A tyrosine on a helix of QueH, a bacterial epoxyqueuosine reductase, offered a binder both an aromatic face to lean on and a hydroxyl for hydrogen bonding.

The target sequence was: MLNLSQAAAPTGARPKILVHICCGPCSIMPLKKNLGDTAEVWGFFHNPNIHPLEEFKKRLAAVKALAGYLELNVIYDEAYSPMSFVKGVRGHTGVADGVPPFGKRCEYCYSERLEATAREASERGFDGFTSSLLYSRYQDHESIKRSGIEFARKYGIIFFYEDFRPLWQEGIDESKKLGLYRQKYCGCAYSKIERYSKKKSGKTVG

The starting design, a 74-residue minibinder, was: GKEELRRRFLELLEEVRREHPSRETEEVVDFVRSFLNWSAGSPEENFKRFVKDLAELLKSVVNSELIDEFLRRL

Structure prediction before any mutation:
């Protein structure tokens, strides 16, 4: 259940919303859906999962291009630190060797990114946050939603939940029109490793 | 082929560990090493790219000409 009563506090003011951006193509519709007269929207590029450096640079560049096109303010975490992601996944899953189970490792990934977004939103005086992860048909939507609710409560701000999955085809069409780099895997080091395996670990990259 | 590249990469890991001793170096070396057996069955054309990706991960933690030289020769 969304806690929208907190968003209505200002006397006629538009809520200020921070939108986590996972990649250029996936964020178009979440961003455009929230732009306009109803909200002041900023983006937040924070994706410690991305590996290798070349992929990180491509995704960052695509988001910068999209931000330019939309005239969008974006807070960029440009640190390339895949080992911090790996250490977090190991701690969450308890798996030191090989590829951790798809569901549990992705649970950490959603949780880390949504918490970082909630924290950033709280520290900067935003009314709340949402995520372009809610656009994906391939990710665990309920896990993402639970993380958003949890961290909104923890940081005392609003999680602006919306199911962006019905906009899936529109987002694909828009990304192609804009010529944005279109990624081939979720971006994380483990999904990259799985792409090179002769036999996958029984779970595919989300 | 793959066994020679695997050997060269394992040698790189030991050289990096010796020349850049730290907790962070040990952590990334151990992580990267743990994946070489994962890829034992991968096609040969993918193995070179896989080793490149592991070396890039090593480079994200350790600043060393040894890694740069390995990547250039790859």
């Amino acid at each position: 259940m969304l806690n929208l009563s907190q968003a209505a506090a200002p006397t006629g003011a538009r809520p200020k919303i921070l939108v986590h951006i996972c990649c250029g193509p996936c964020s178009i519709m979440p961003l455009k859906k929230n732009l306009g007269d109803t909200a002041e929207v900023w983006g937040f590029f924070h994706n410690p999962n991305i590996h290798p450096l070349e992929e990180f640079k491509k995704r960052l560049a695509a988001v910068k291009a999209l931000a330019g096109y939309l005239e969008l303010n974006v807070i960029y975490d440009e640190a390339y630190s895949p080992m911090s992601f790996v250490k977090g996944v190991r701690g969450h899953t308890g798996v030191a060797d090989g590829v951790p189970p798809f569901g549990k490792r992705c649970e950490y990934c959603y949780s880390e990114r949504l918490e970082a977004t909630a924290r950033e939103a709280s520290e900067r005086g935003f009314d709340g946050f949402t995520s372009s992860l809610l656009y994906s048909r391939y990710q665990d939507h309920e896990s993402i939603k639970r993380s958003g609710i949890e961290f909104a409560r923890k940081y005392g701000i609003i999680f602006f939940y919306e199911d962006f999955r019905p906009l899936w085809q529109e987002g694909i069409d828009e990304s192609k029109k804009l010529g944005l780099y279109r990624q081939k895997y979720c971006g994380c080091a483990y999904s990259k490793i799985e792409r090179y395996s002769k036999k996958k670990s029984g779970k595919t990259v989300g | 082929g793959k066994e020679e590249l695997r050997r060269r990469f394992l040698e790189l890991l030991e050289e990096v560990r010796r020349e850049h001793p730290s907790r962070e170096t040990e952590e990334v070396v151990d992580f990267v090493r743990s994946f070489l057996n994962w890829s034992a069955g991968s096609p040969e054309e993918n193995f070179k790219r896989f080793v490149k990706d592991l070396a890039e991960l090593l480079k994200s933690v350790v600043n060393s000409e040894l890694i740069d030289e390995f990547l250039r020769r790859l």

Structures and changes in binding were all computed, with nothing measured at the bench.

That tyrosine, target Tyr196, lay against Asn46, Arg49, Phe50 and Asp53 of the binder's third helix. Target Met83 met Val28 and Phe31 of the second helix and Leu57 and Val61 of the third. Each mutant was ranked against the current lead, initially the starting design.

Swapping binder serine 60 to valine lowered predicted affinity. The serine had rested against target Tyr80 and Pro82, and the mutant could not be placed reliably. A branched, nonpolar side chain may have suited this spot less than a small, polar one.

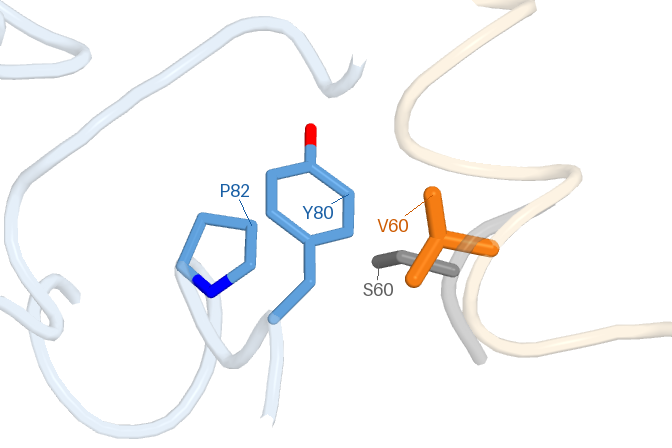
Serine 60 to valine beside target Tyr80 and Pro82, with the old side chain gray, the new one orange and target residues blue. Throughout, dashed lines are the polar contacts of just the one model drawn; the description keeps to bonds found in a majority of the models.

Changing binder phenylalanine 31 to tryptophan left predicted binding about the same. Both rings touched target Met83, Val86 and Arg90. The indole traded Tyr190 for Lys87, while binder Trp38 reached target Glu194. The site apparently tolerated a larger aromatic without rewarding it, and Phe31 stayed.

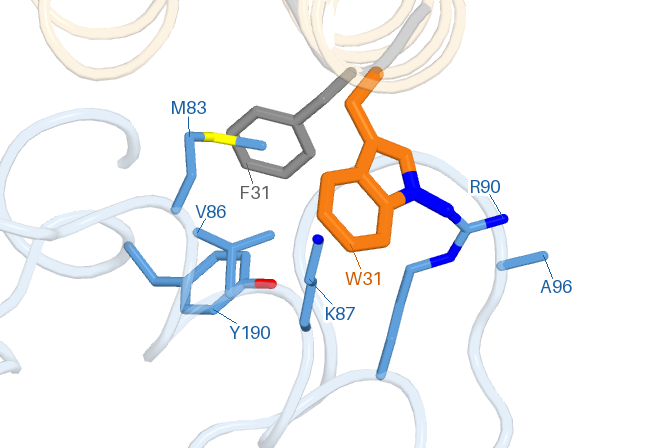
Phenylalanine 31 to tryptophan among target Met83, Val86, Lys87, Arg90 and Tyr190.

With phenylalanine 31 to arginine, predicted affinity fell sharply. No dependable arrangement of the complex emerged. A positive charge was probably ill suited to a largely nonpolar patch bordered by the target's own positive Lys87 and Arg90.

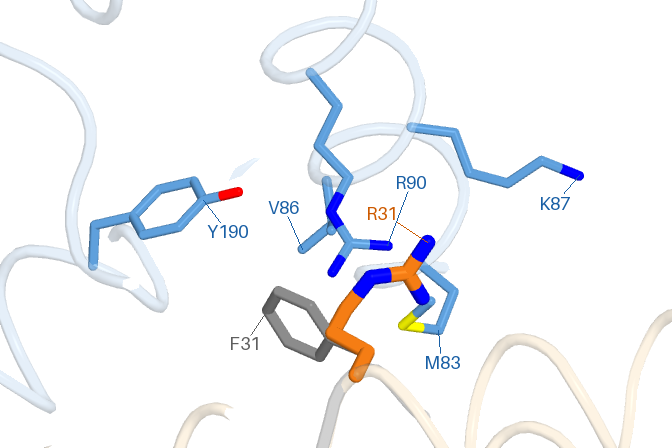
Phenylalanine 31 to arginine, overlaid on the earlier pose, near target Met83, Lys87 and Arg90.

A mutant combining phenylalanine 50 to leucine with glutamate 56 to methionine had reduced predicted binding. Leucine kept the ring's partners, target Ile193 and Tyr196, and binder Trp38 picked up target Glu194. Glutamate had only grazed target His51, Pro52 and Tyr80, while methionine found no lasting partner. These contacts did not clearly explain the loss or single out either swap.

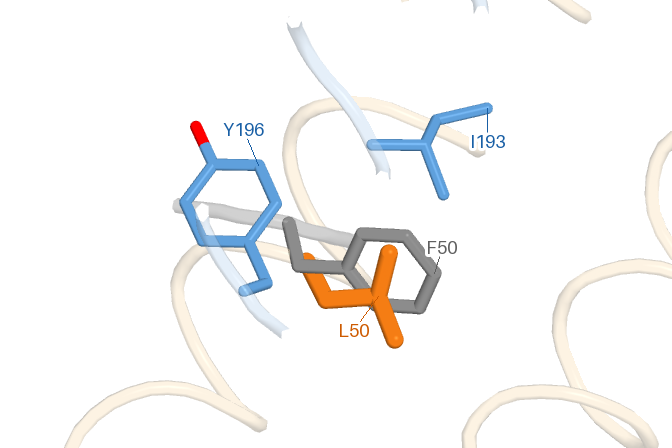
Phenylalanine 50 to leucine beside target Ile193 and Tyr196.

The swap of glutamate 27 to alanine, in the binder's second helix, was expected to hurt binding. It removed the carboxylate that had formed a salt bridge with target Lys87. That was a plausible cause, although the mutant's placement was uncertain.

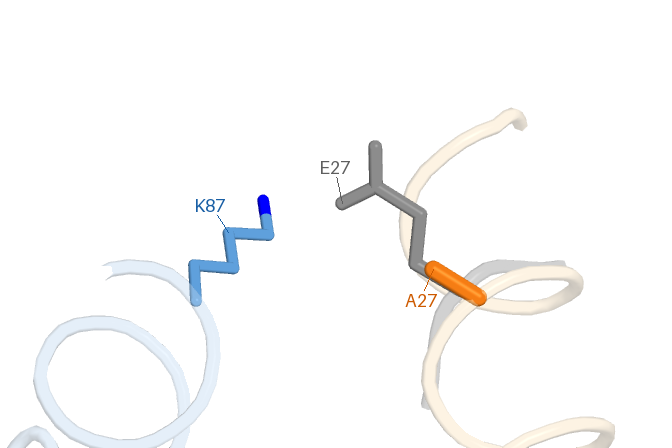
Glutamate 27 to alanine opposite target Lys87.

Pairing aspartate 53 to tryptophan with serine 60 to asparagine made predicted affinity far lower. Asp53 had formed a salt bridge with target Lys192, a hydrogen bond with Tyr196 and a backbone hydrogen bond with His51. A bulky indole seemed unlikely to preserve that network, but the mutant gave no trustworthy pose, and replacing Ser60 could also have contributed.

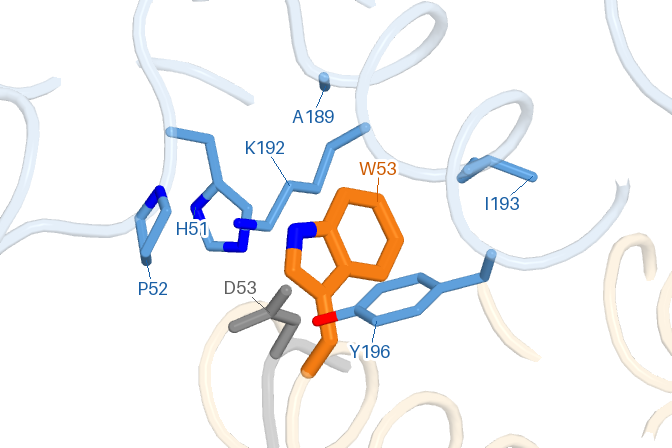
Aspartate 53 to tryptophan among target His51, Lys192 and Tyr196.

Changing valine 61 to leucine greatly reduced predicted binding. Valine had sat against target Met83, and with leucine the binding geometry was unresolved. Leucine adds only one carbon and branches farther from the backbone, so the result suggested that shape mattered here as well as hydrophobicity.

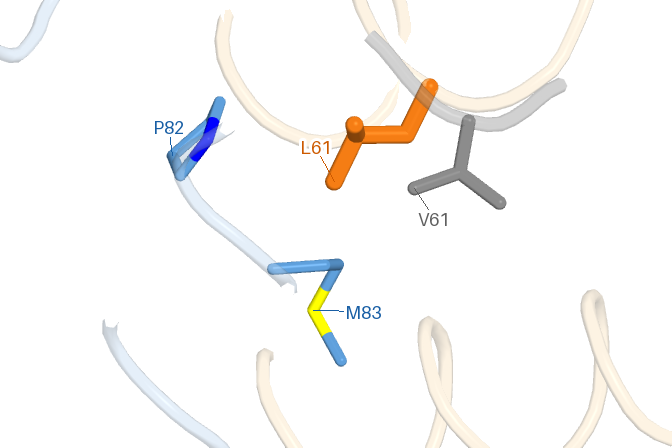
Valine 61 to leucine near target Pro82 and Met83.

When glutamate 27 to serine accompanied phenylalanine 50 to valine, predicted affinity fell. The binder gave up both the charge facing target Lys87 and the ring against Ile193 and Tyr196. Either loss might have mattered, and there was no reliable structure to consult.

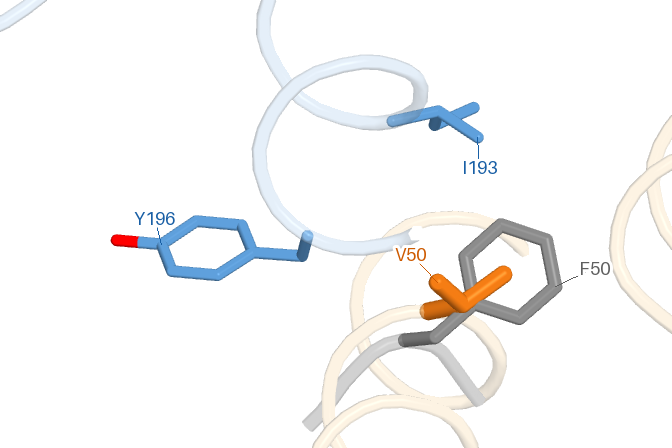
Phenylalanine 50 to valine beside target Ile193 and Tyr196.

Trimming valine 28 to alanine left predicted binding essentially unchanged. Alanine only brushed target Met83, where valine had packed. Binder Asp53 shifted its packing from target Lys192 to Pro52, and binder Trp38 left target Gly98. Valine's extra bulk appeared dispensable, but the starting design remained the current lead.

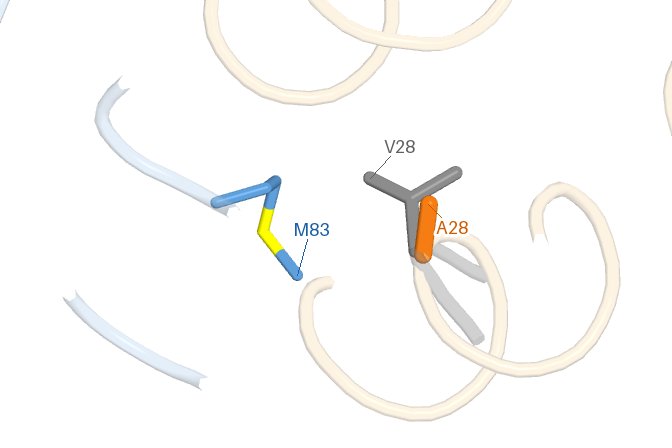
Valine 28 to alanine next to target Met83.

With serine 42 to phenylalanine and leucine 57 to histidine together, predicted affinity rose greatly. In a binder loop, Ser42 had hardly reached the target, whereas Phe42 lay against Tyr196 and Ser197. His57 kept leucine's contact with target Pro82 but exchanged His51 and Met83 for Tyr80.

The whole binder also shifted. Its Ser34 gained a hydrogen bond to target Arg90, and its Phe31 moved off Arg90 and Tyr190 toward Pro82. Extra surface buried by the loop's new ring was a plausible benefit, but neither swap was tested alone. Both were carried forward in the current lead.

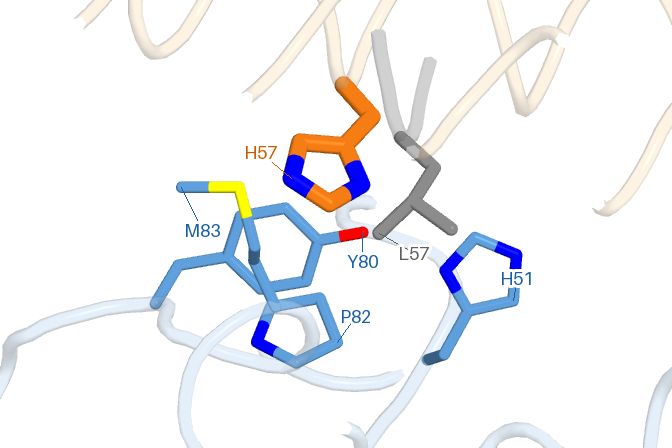
Leucine 57 to histidine among target His51, Tyr80, Pro82 and Met83.

On this background, phenylalanine 50 to alanine reduced predicted binding. Alanine still touched target Tyr196, as binder Arg49 now did. However, binder Asp53 stopped packing there, and binder Trp38 lost a hydrogen bond to target Asp97. The ring may have helped seat other parts of this interface.

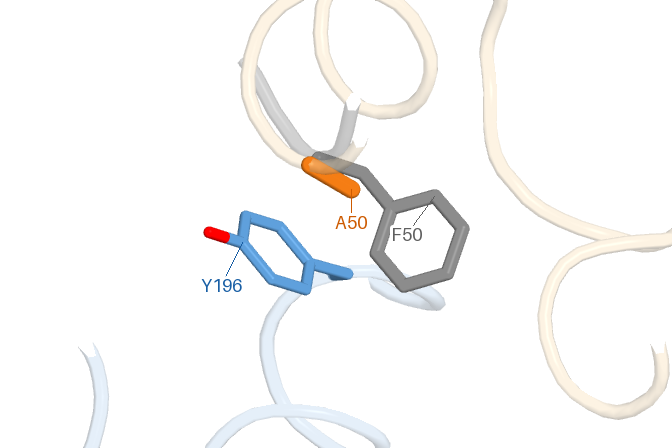
Phenylalanine 50 to alanine beside target Tyr196.

Swapping phenylalanine 35 to isoleucine, in the second helix, improved predicted binding. The ring had touched target Val86, Ala189 and Ile193, whereas isoleucine met Gly98 and Ile193. Target Arg90 gained a salt bridge from binder Asp30 and packing from Phe31, although binder Trp38 lost its contacts with target Asp97 and Tyr190. The smaller hydrophobic side chain perhaps let the helix settle more favorably. This mutant became the current lead.

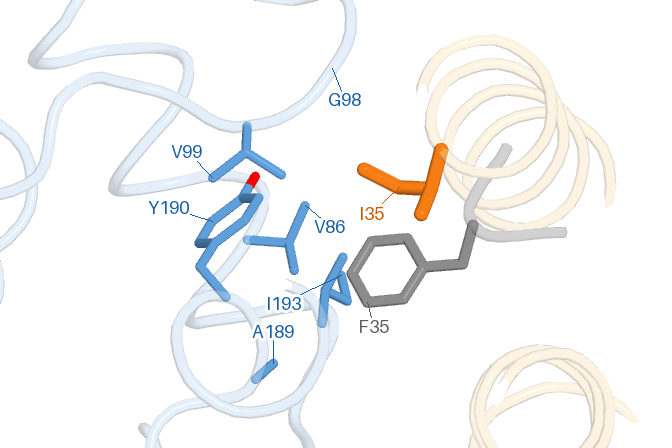
Phenylalanine 35 to isoleucine among target Val86, Gly98, Ala189 and Ile193.

Phenylalanine 50 to alanine was then tried with Ile35 present, and predicted affinity held roughly steady. Alanine merely skimmed target Ile193 and Tyr196, while binder Asp53 gained packing on target Lys192 and lost a hydrogen bond to His51. The contacts did not show why the swap was now tolerated, but the ring's value evidently depended on its surroundings. Phe50 was retained.

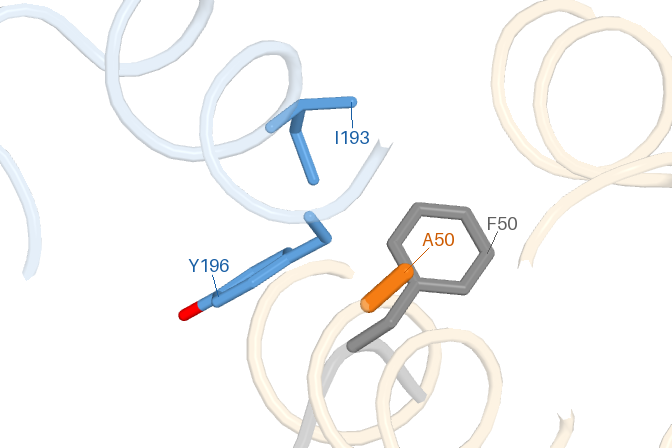
Phenylalanine 50 to alanine near target Ile193 and Tyr196.

Changing histidine 57 to phenylalanine raised predicted affinity. In the current lead, histidine had hydrogen-bonded to target His51 and touched Pro82. Phenylalanine gave up that bond but packed against both residues and extended to Met83 and Val86. Meanwhile, binder Ser34 moved its hydrogen bond from target Arg90 to the Gly98 backbone. Broader nonpolar contact probably outweighed the lost polar one, and the swap was kept.

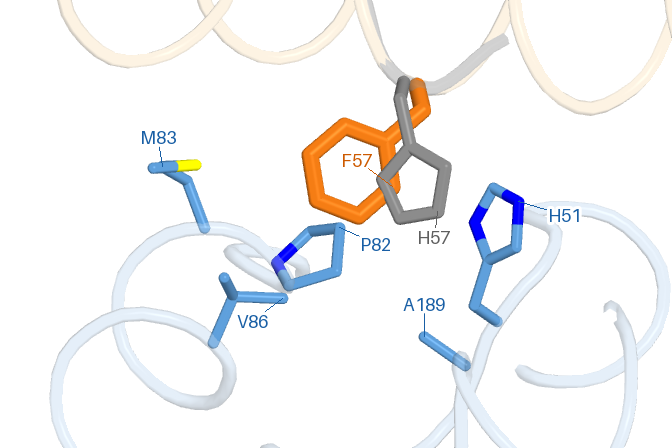
Histidine 57 to phenylalanine among target His51, Pro82, Met83 and Val86.

The swap of isoleucine 35 to histidine was expected to hurt binding badly. Histidine still touched target Ile193 and formed a hydrogen bond to the Gly98 backbone, but binder Ser34 lost its own bond there. Binder Phe42 also left target Ile193, and Asp53 lost its backbone hydrogen bond with target His51. The new polar interaction seemed to come at the expense of the wider fit.

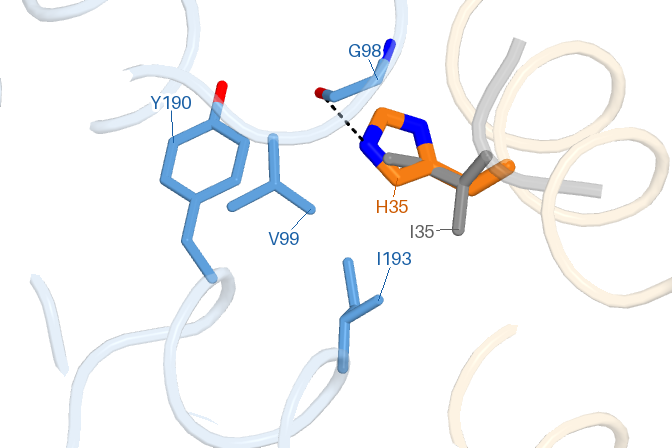
Isoleucine 35 to histidine near target Gly98, Val99, Tyr190 and Ile193.

For aspartate 53 to alanine, predicted affinity was lower. Alanine stayed against target Tyr196 but lost the hydrogen bonds with Tyr196 and His51, along with the packing on Pro52. This single swap supported the inference that aspartate's polar interactions were useful.

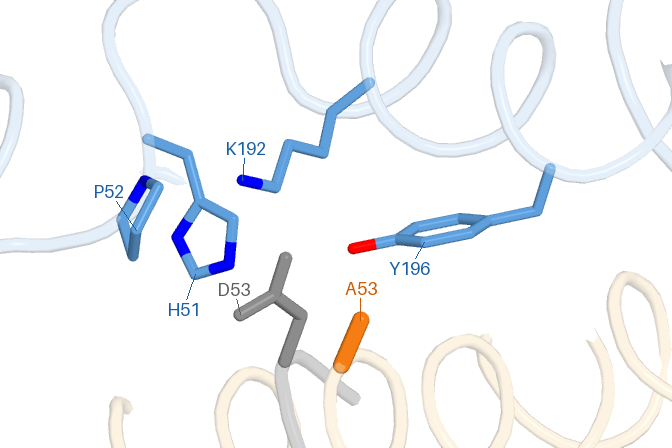
Aspartate 53 to alanine among target His51, Pro52, Lys192 and Tyr196.

Combining phenylalanine 57 to tyrosine with valine 61 to arginine sent predicted affinity steeply down. Tyrosine touched target Tyr80 and Pro82, leaving His51, Met83 and Val86, and arginine scarcely reached Met83. Binder Val28 also came off Met83, and the salt bridge from binder Glu27 to target Lys87 broke. Polar groups probably suited this greasy patch poorly, although the two swaps' effects could not be separated.

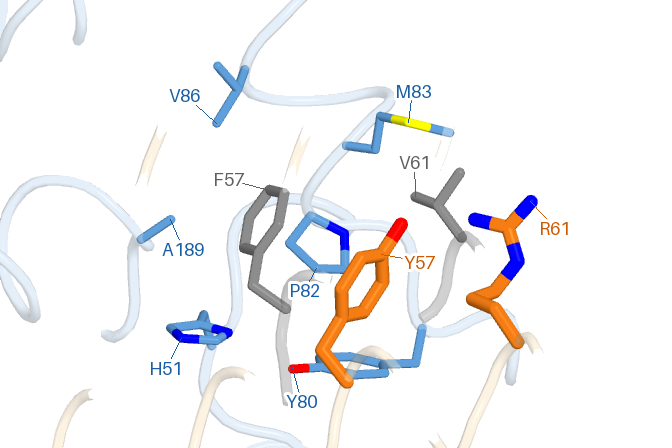
Phenylalanine 57 to tyrosine and valine 61 to arginine near target His51, Tyr80, Pro82 and Met83.

The best design overall carried phenylalanine 35 to isoleucine, serine 42 to phenylalanine and, by way of histidine, leucine 57 to phenylalanine. Its interface was modelled with confidence, and its predicted binding was far better than that of the start.

Its sequence was: GKEELRRRFLELLEEVRREHPSRETEEVVDFVRSILNWSAGFPEENFKRFVKDLAEFLKSVVNSELIDEFLRRL

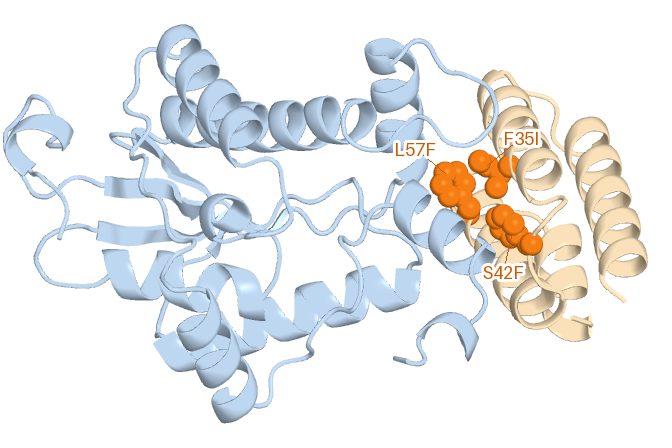
The whole final complex, with the target pale blue, the binder pale orange and side chains differing from the start as orange spheres.

Taken together, the predictions favored a nonpolar cover over target Met83 and its neighbors: an aromatic ring at binder position 31, phenylalanine at 57 and compact valine at 61. At binder position 35, facing target Gly98 and Ile193, they preferred isoleucine to either ring tried. Around target Tyr196, they favored hydrogen bonding from binder Asp53 and a loop bearing Phe42, though the latter's support came only from a paired swap. Binder Glu27 opposite target Lys87 and small Ser60 beside target Tyr80 and Pro82 were worth keeping, while bulk mattered little at 28 and only in some settings at 50. The predictions argued against positive charge at 31, histidine at 35, valine at 60, longer side chains at 61, and stripping the acidic groups from 27 or 53.